# A nanobody against a TraR/DksA family regulator from Micromonospora

A glycine flanked by a cysteine and a histidine marks the loop-rich site considered here, on a TraR/DksA family transcriptional regulator from Micromonospora. The binder is a nanobody with three binding loops, CDR1 to CDR3. All structures and effects are computed, not measured, and each effect reflects how a predictive model rates the interface.

Target, possibly a single domain: MTHTLDDRETLRGLLERQLADYTDQLTELTPAARQPGHGGHDPDTLRRLIEAARDGATDTAQALKRMSEGTYGVCERCGHDIPAGRLEIRPAARFCVPCQRHR

Starting nanobody: DVQLVESGGGLVQPGGSLRLSCAASESISTFTLMAWYRQGPGEQRELVAVIRNSGVKFYADSVKGRFTISRDNAKNMVYLLMSNLRPEDTAVYYCNRGLRGPWGQGTQVTVSS

In silico complex, binder last:
Amino acid sequence: MTHTLDDRETLRGLLERQLADYTDQLTELTPAARQPGHGGHDPDTLRRLIEAARDGATDTAQALKRMSEGTYGVCERCGHDIPAGRLEIRPAARFCVPCQRHR
Amino acid sequence: DVQLVESGGGLVQPGGSLRLSCAASESISTFTLMAWYRQGPGEQRELVAVIRNSGVKFYADSVKGRFTISRDNAKNMVYLLMSNLRPEDTAVYYCNRGLRGPWGQGTQVTVSS
């Protein structure tokens, strides 16, 4: 798949949507953790759902920050491009495949 | 093992100019970007400027309009031209090819009257 300038804006839109989705999850789930019945959730399950949403929001926000700073799409270990195909699947990726495997 | 050596720092008066240089031990043309960072006394290291392999440049708001990043792939050099320097620009300046270490020794820039 070939990439253009429009592909970067498409990835930004996906990241913005993803961040909004995680934020909505946290807004819904966090008050339930403070309630005696936990909103009908098992307490351990609720804790894991909140943790996952928080981690996802953090990763997504950092990817958007990298876009604004001009550092998006670079492998943080080796300094080479993260392949476009990897970014399509994992828009918040920080490492190319070889460097991810060596972490 | 890419080695990056910063130079060109020094003592300068407010309003002055300096050009920092970064010499790389291997070709920089294959890296997605080169960047300058700085760390002031007791501060966290901060991103100052980026030049991507496309030639597109990015700057921190605090230096925009005063600093210019450039590169010479044939000489494996990255430069930071700093103009209209202010006391708050006092820091050790580092160049880097990634977003994480390793870091070189850096070059000290001191802006003082």

Residues are numbered sequentially along each chain, without an antibody numbering scheme. Mutations are always in the nanobody, and each mutant is compared with the baseline, the best design up to that point.

## The helix end and the Gly79 loop

Changing phenylalanine 58 to tryptophan in CDR2 is disfavored by the calculation. Phe58 rests against the target's Glu69 and Gly70, where a helix gives way to a loop, and the mutant cannot be placed reliably. The larger ring may fit this turn poorly.

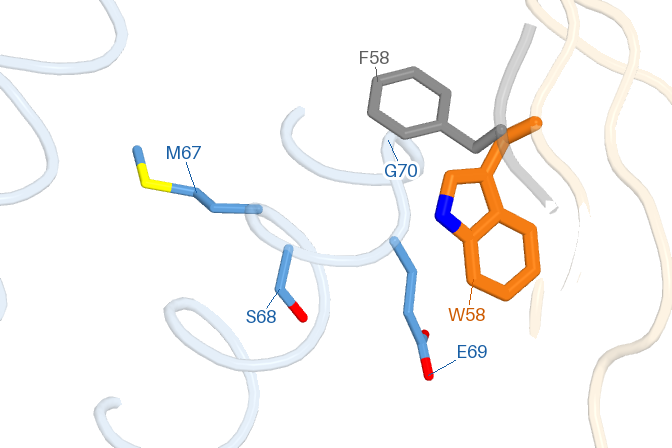
Phenylalanine 58 to tryptophan near target Glu69 and Gly70, with the old side chain gray, the new one orange and target residues blue. Only one of the repeated predictions is pictured each time, with dashes for its possible hydrogen bonds; the text counts only contacts that most of the models share.

Phenylalanine 31 to tyrosine, in CDR1, is predicted to be neutral. Either ring lies against the target's Gly79 and His80. The added hydroxyl finds no partner, and Phe31 stays.

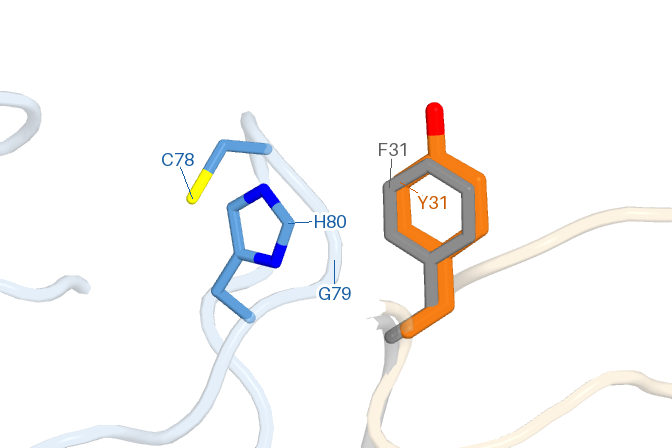
Phenylalanine 31 to tyrosine, with target Cys78, Gly79 and His80.

Next door, threonine 32 to phenylalanine brings a large predicted loss. Thr32 touches the target's Val74 and Asp81, forms a main-chain hydrogen bond with Gly79, and bonds to both the backbone and side chain of Asp81. The mutant has no dependable binding mode, plausibly because a bulky ring without a hydroxyl cannot join this close polar network.

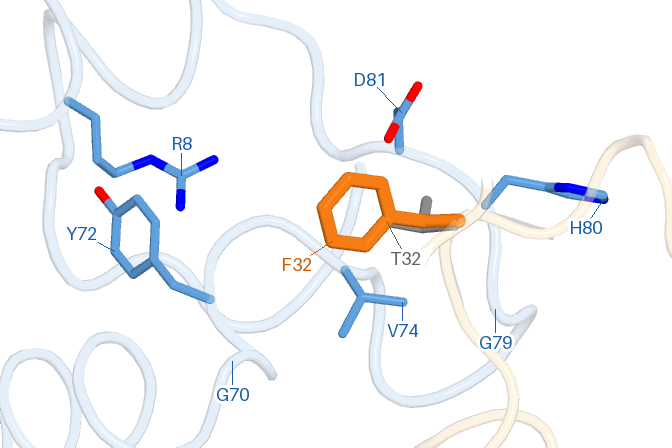
Threonine 32 to phenylalanine, laid onto the baseline pose near target Val74, Gly79 and Asp81.

Combining threonine 30 to valine, threonine 32 to tyrosine and glycine 98 to threonine is strongly disfavored. In the baseline, Thr30 has a backbone hydrogen bond to the target's His80, while Gly98 in CDR3 only grazes Glu76. The mutant's placement is uncertain. Another large ring at position 32 is a likely cause, although the three mutations cannot be separated.

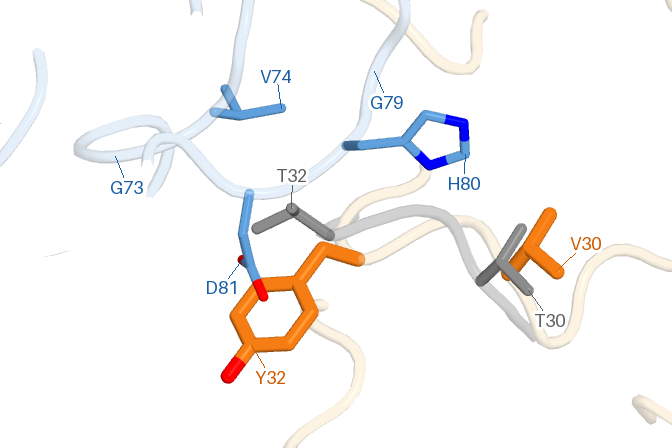
Threonine 32 to tyrosine and threonine 30 to valine, laid onto the baseline pose near target Gly79, His80 and Asp81.

For leucine 33 to histidine, the predicted effect is strongly negative. Leu33 covers the target's Thr71 and Val74, and the model finds no convincing complex once it is replaced. A polar imidazole may be a poor partner for the methyl groups on this patch.

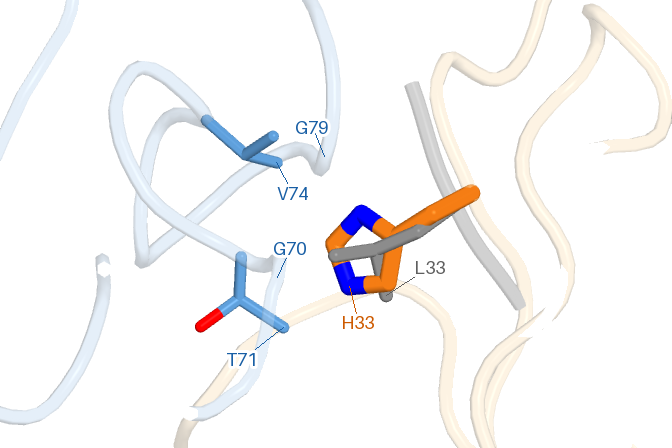
Leucine 33 to histidine beside target Thr71 and Val74.

Threonine 30 to glutamine, threonine 32 to leucine and valine 50 to glutamine are together predicted to be highly deleterious. Val50 in CDR2 ordinarily just brushes the target's Glu69, Gly70 and Thr71, and no trustworthy arrangement emerges for the mutant. Leucine adds bulk and removes the hydroxyl facing Asp81, which could explain the loss, but the glutamines may contribute.

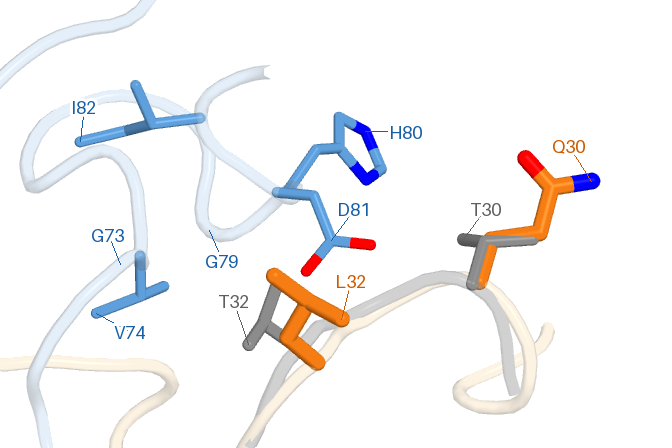
Threonine 32 to leucine and threonine 30 to glutamine, laid onto the baseline pose near target Val74, His80 and Asp81.

## Around Glu76, Asp81 and Gly70

In CDR3, leucine 99 to tryptophan gives a predicted loss. Leu99 lies among the target's Arg66, Thr71 and Glu76. The mutant is not docked with confidence, which suggests limited room for an indole there.

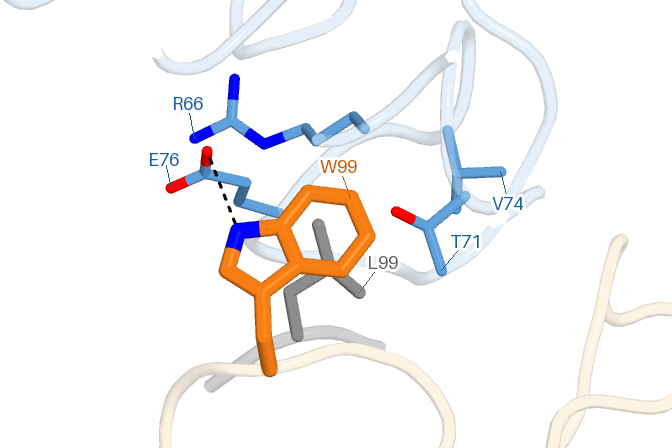
Leucine 99 to tryptophan among target Arg66, Thr71 and Glu76.

Threonine 32 to serine is favored by the calculation and becomes the baseline. Ser32 keeps the hydrogen bonds to the target's Gly79 and Asp81 and the contact with Val74. It gives up close packing with Asp81, and the nanobody's Arg52 likewise stops packing against Gly70. Dropping a methyl group may let the hydroxyl settle more comfortably into a tight space.

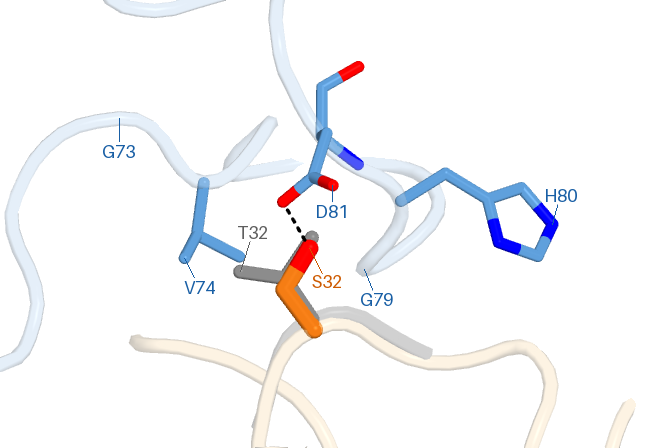
Threonine 32 to serine, with target Val74, Gly79 and Asp81.

On the Ser32 background, phenylalanine 58 to tryptophan is strongly disfavored. Phe58 still meets the target's Glu69 and Gly70, and replacing it again leaves the complex unresolved. The change in CDR1 has apparently made this turn no more receptive to tryptophan.

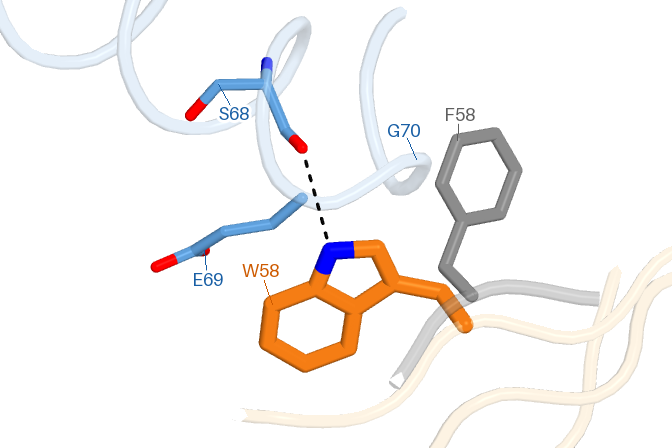
Phenylalanine 58 to tryptophan beside target Ser68, Glu69 and Gly70.

Arginine 100 to serine has essentially no predicted effect and is not retained. In this baseline Arg100 leans on the target's Glu76 and forms a salt bridge with it, but also sits near the like-charged Arg94. Serine instead hydrogen-bonds to the Glu76 backbone. The lost attraction may be offset by this bond and by relief of the repulsion.

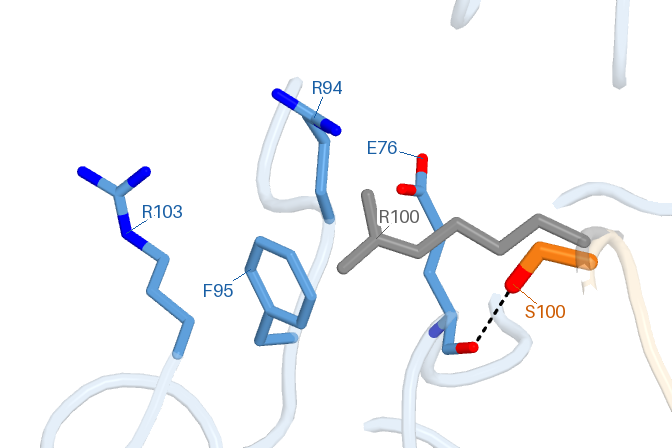
Arginine 100 to serine, with target Glu76, Arg94 and Phe95.

A mutant carrying serine 32 to glycine, valine 50 to leucine and leucine 99 to lysine shows a large predicted loss. Its position on the target is undetermined. Glycine removes the hydroxyl facing Asp81, leucine adds bulk near Gly70, and lysine could bring positive charge toward Arg66. Any of these might be responsible.

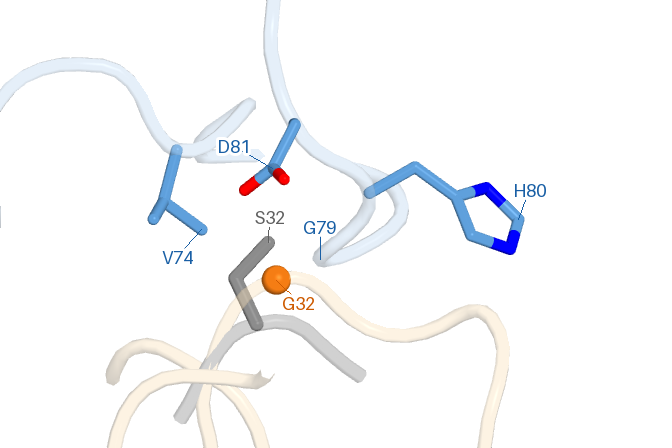
Serine 32 to glycine near target Val74, Gly79 and Asp81.

Leucine 99 to glycine is neutral in the calculation, leaving the baseline unchanged. Contacts with the target's Arg66 and Thr71 disappear, and only a faint touch on Glu76 remains. The leucine side chain thus seems to contribute little despite its contacts.

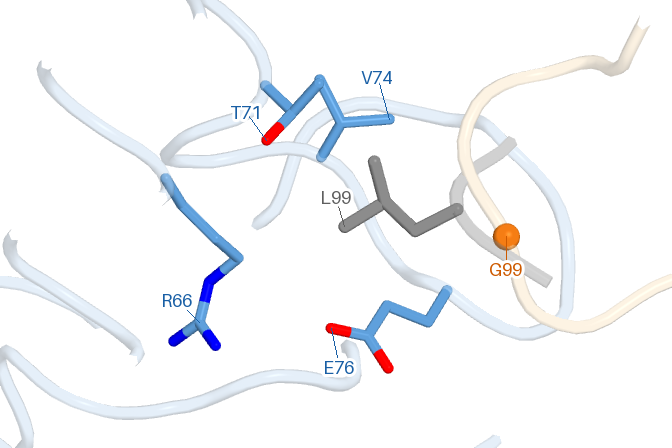
Leucine 99 to glycine, with target Arg66, Thr71 and Glu76.

## The Glu69 to Val74 stretch and its surroundings

Arginine 52 to tyrosine, serine 54 to asparagine and arginine 100 to serine jointly have a negative predicted effect. The nanobody adopts a different pose. Arg52 in CDR2 bonds to the target's backbone at Gly70 and Tyr72, whereas Tyr52 lies against Tyr22, Leu49, Ala52 and Ala53 and bonds to the Leu49 backbone. Position 54, previously without a steady partner, gains a backbone hydrogen bond to the target's Arg90, and Ser100 merely skims Glu28. Since Ser100 alone is neutral, the CDR2 mutations are the likelier cause.

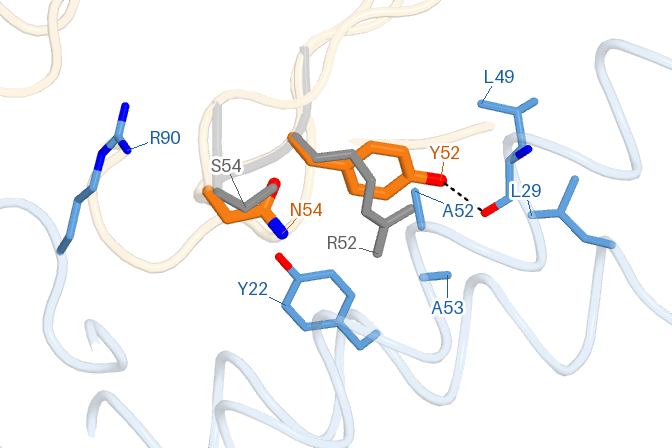
Arginine 52 to tyrosine and serine 54 to asparagine, with the old binder laid onto the new pose near target Tyr22, Leu49 and Arg90.

Leucine 33 to histidine, now alongside Ser32, is predicted to be strongly deleterious. The leucine's contact with the target's Thr71 and Val74 again gives way to an ill-defined complex. The repeat supports a mismatch between imidazole and this largely nonpolar patch.

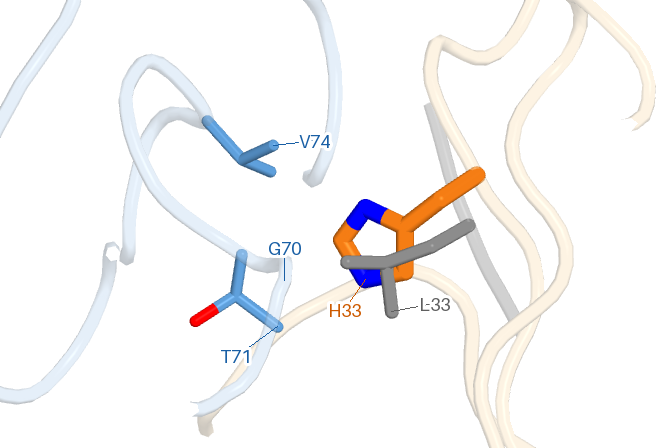
Leucine 33 to histidine, with target Gly70, Thr71 and Val74.

The calculation disfavors phenylalanine 58 to asparagine. Asn58 stays against the target's Glu69 and Gly70 and even adds hydrogen bonds to the backbone of Ser68 and Glu69. These bonds may not repay the loss of a flat, nonpolar face, since water could supply similar ones.

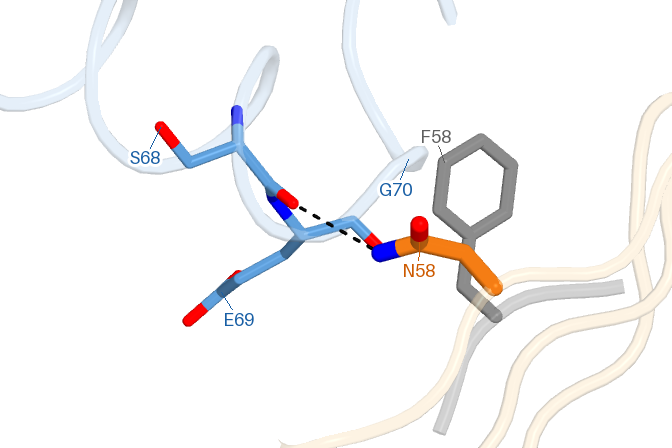
Phenylalanine 58 to asparagine, with target Ser68, Glu69 and Gly70.

Valine 50 to proline, phenylalanine 58 to leucine and arginine 97 to leucine add up to a predicted loss. Pro50 settles against the target's Thr71, and Leu58 preserves the contacts with Glu69 and Gly70. In CDR3, Leu97 loses the arginine's hydrogen bond to the Arg77 backbone and scarcely reaches Cys78 and Gly79. The nanobody's Ser32 also loses its Val74 contact and its bond to the Asp81 backbone. The hold on this loop appears looser, though no single mutation can be blamed.

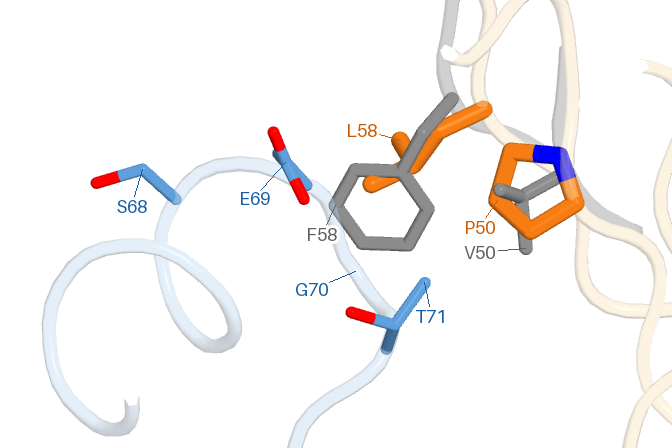
Phenylalanine 58 to leucine and valine 50 to proline, with target Glu69, Gly70 and Thr71.

## The CDR3 edge and neighboring loop contacts

Leucine 99 to proline is predicted to be beneficial and is carried forward. Pro99 lets go of the target's Arg66 and Thr71 but stays against Glu76, while the nanobody's Arg97 gains contact with Cys78 and Gly79. Because glycine at position 99 is neutral, smaller size alone is an unlikely explanation. Proline's restricted backbone may hold CDR3 in a suitable shape.

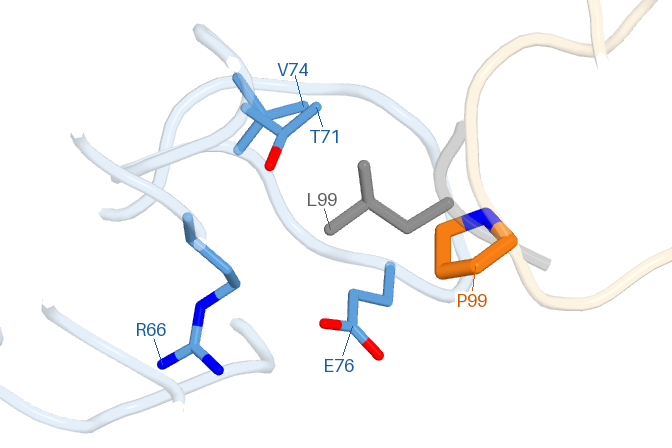
Leucine 99 to proline, with target Arg66, Thr71 and Glu76.

With arginine 52 to histidine, the predicted loss is large. Arg52 bonds to the target's Gly70 backbone despite lying near the like-charged Arg8, and the mutant has no well-supported orientation. The shorter histidine probably cannot reproduce that bond, and any relief of repulsion seems insufficient to compensate.

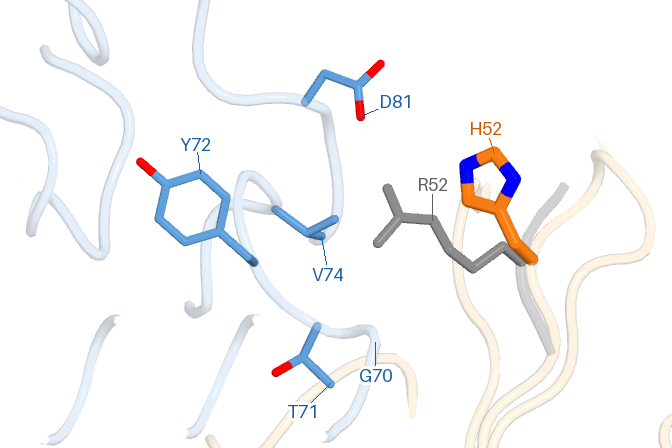
Arginine 52 to histidine, laid onto the baseline pose near target Gly70, Thr71 and Tyr72.

Threonine 30 to valine, leucine 33 to tyrosine and arginine 100 to glutamine together have a positive predicted effect, and all are kept. Val30 retains the backbone hydrogen bond to the target's His80 and adds packing against it. Tyr33 covers Thr71 and Val74 as leucine does, so ring size alone seems not to explain the histidine results. Gln100 keeps the arginine's contacts with Glu76 and Phe95, trades the salt bridge for a hydrogen bond to Glu76, and removes the charge near Arg94. Each change is plausibly helpful, but none is tested alone.

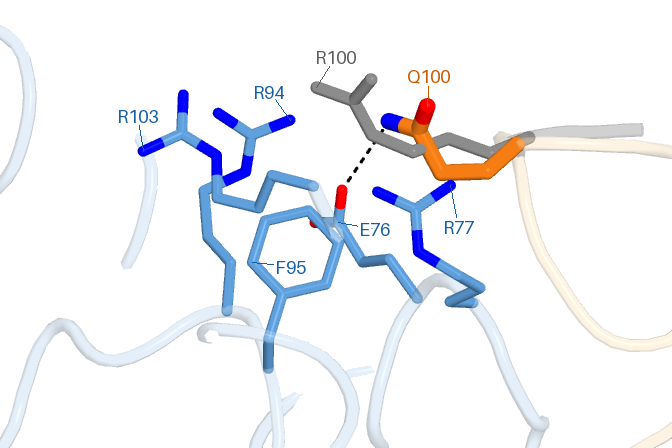
Arginine 100 to glutamine, with target Glu76, Arg94 and Phe95.

## The complete interface

This last mutant is the best design overall, carrying Val30, Ser32, Tyr33, Pro99 and Gln100. Its predicted gain over the starting nanobody is large, although the modeled interface is only moderately confident.

Final nanobody: DVQLVESGGGLVQPGGSLRLSCAASESISVFSYMAWYRQGPGEQRELVAVIRNSGVKFYADSVKGRFTISRDNAKNMVYLLMSNLRPEDTAVYYCNRGPQGPWGQGTQVTVSS

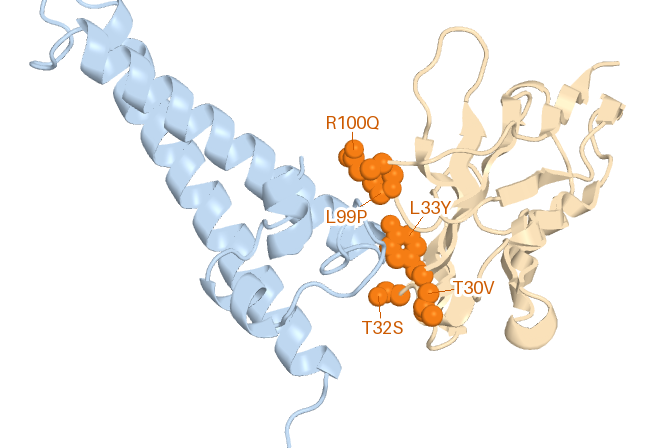
The final complex, with the target pale blue, the nanobody pale orange and the side chains that differ from the start as orange spheres.

The predictions favor a binder that follows the target's exposed backbone closely. Position 32 needs a small hydroxyl-bearing side chain facing Asp81, with serine preferred to threonine. Around it, phenylalanine or tyrosine at 31 suits Gly79 and His80, valine at 30 is compatible with His80, and leucine or tyrosine at 33 covers Thr71 and Val74.

At the helix end, the predictions favor Arg52 bonding to the Gly70 backbone and Phe58 lying over Glu69 and Gly70, with the untested framework residue Leu47 also touching Glu69. In CDR3, proline is preferred at 99, and the best design retains Arg97 against the target's Arg77 and Cys78. Position 100 accepts an uncharged polar partner for Glu76, which spares it a like-charge encounter with Arg94.

The calculations argue against bulk at 32, histidine at 33 or 52, tryptophan at 58 or 99, and trading the ring at 58 for a small amide, even when that adds hydrogen bonds.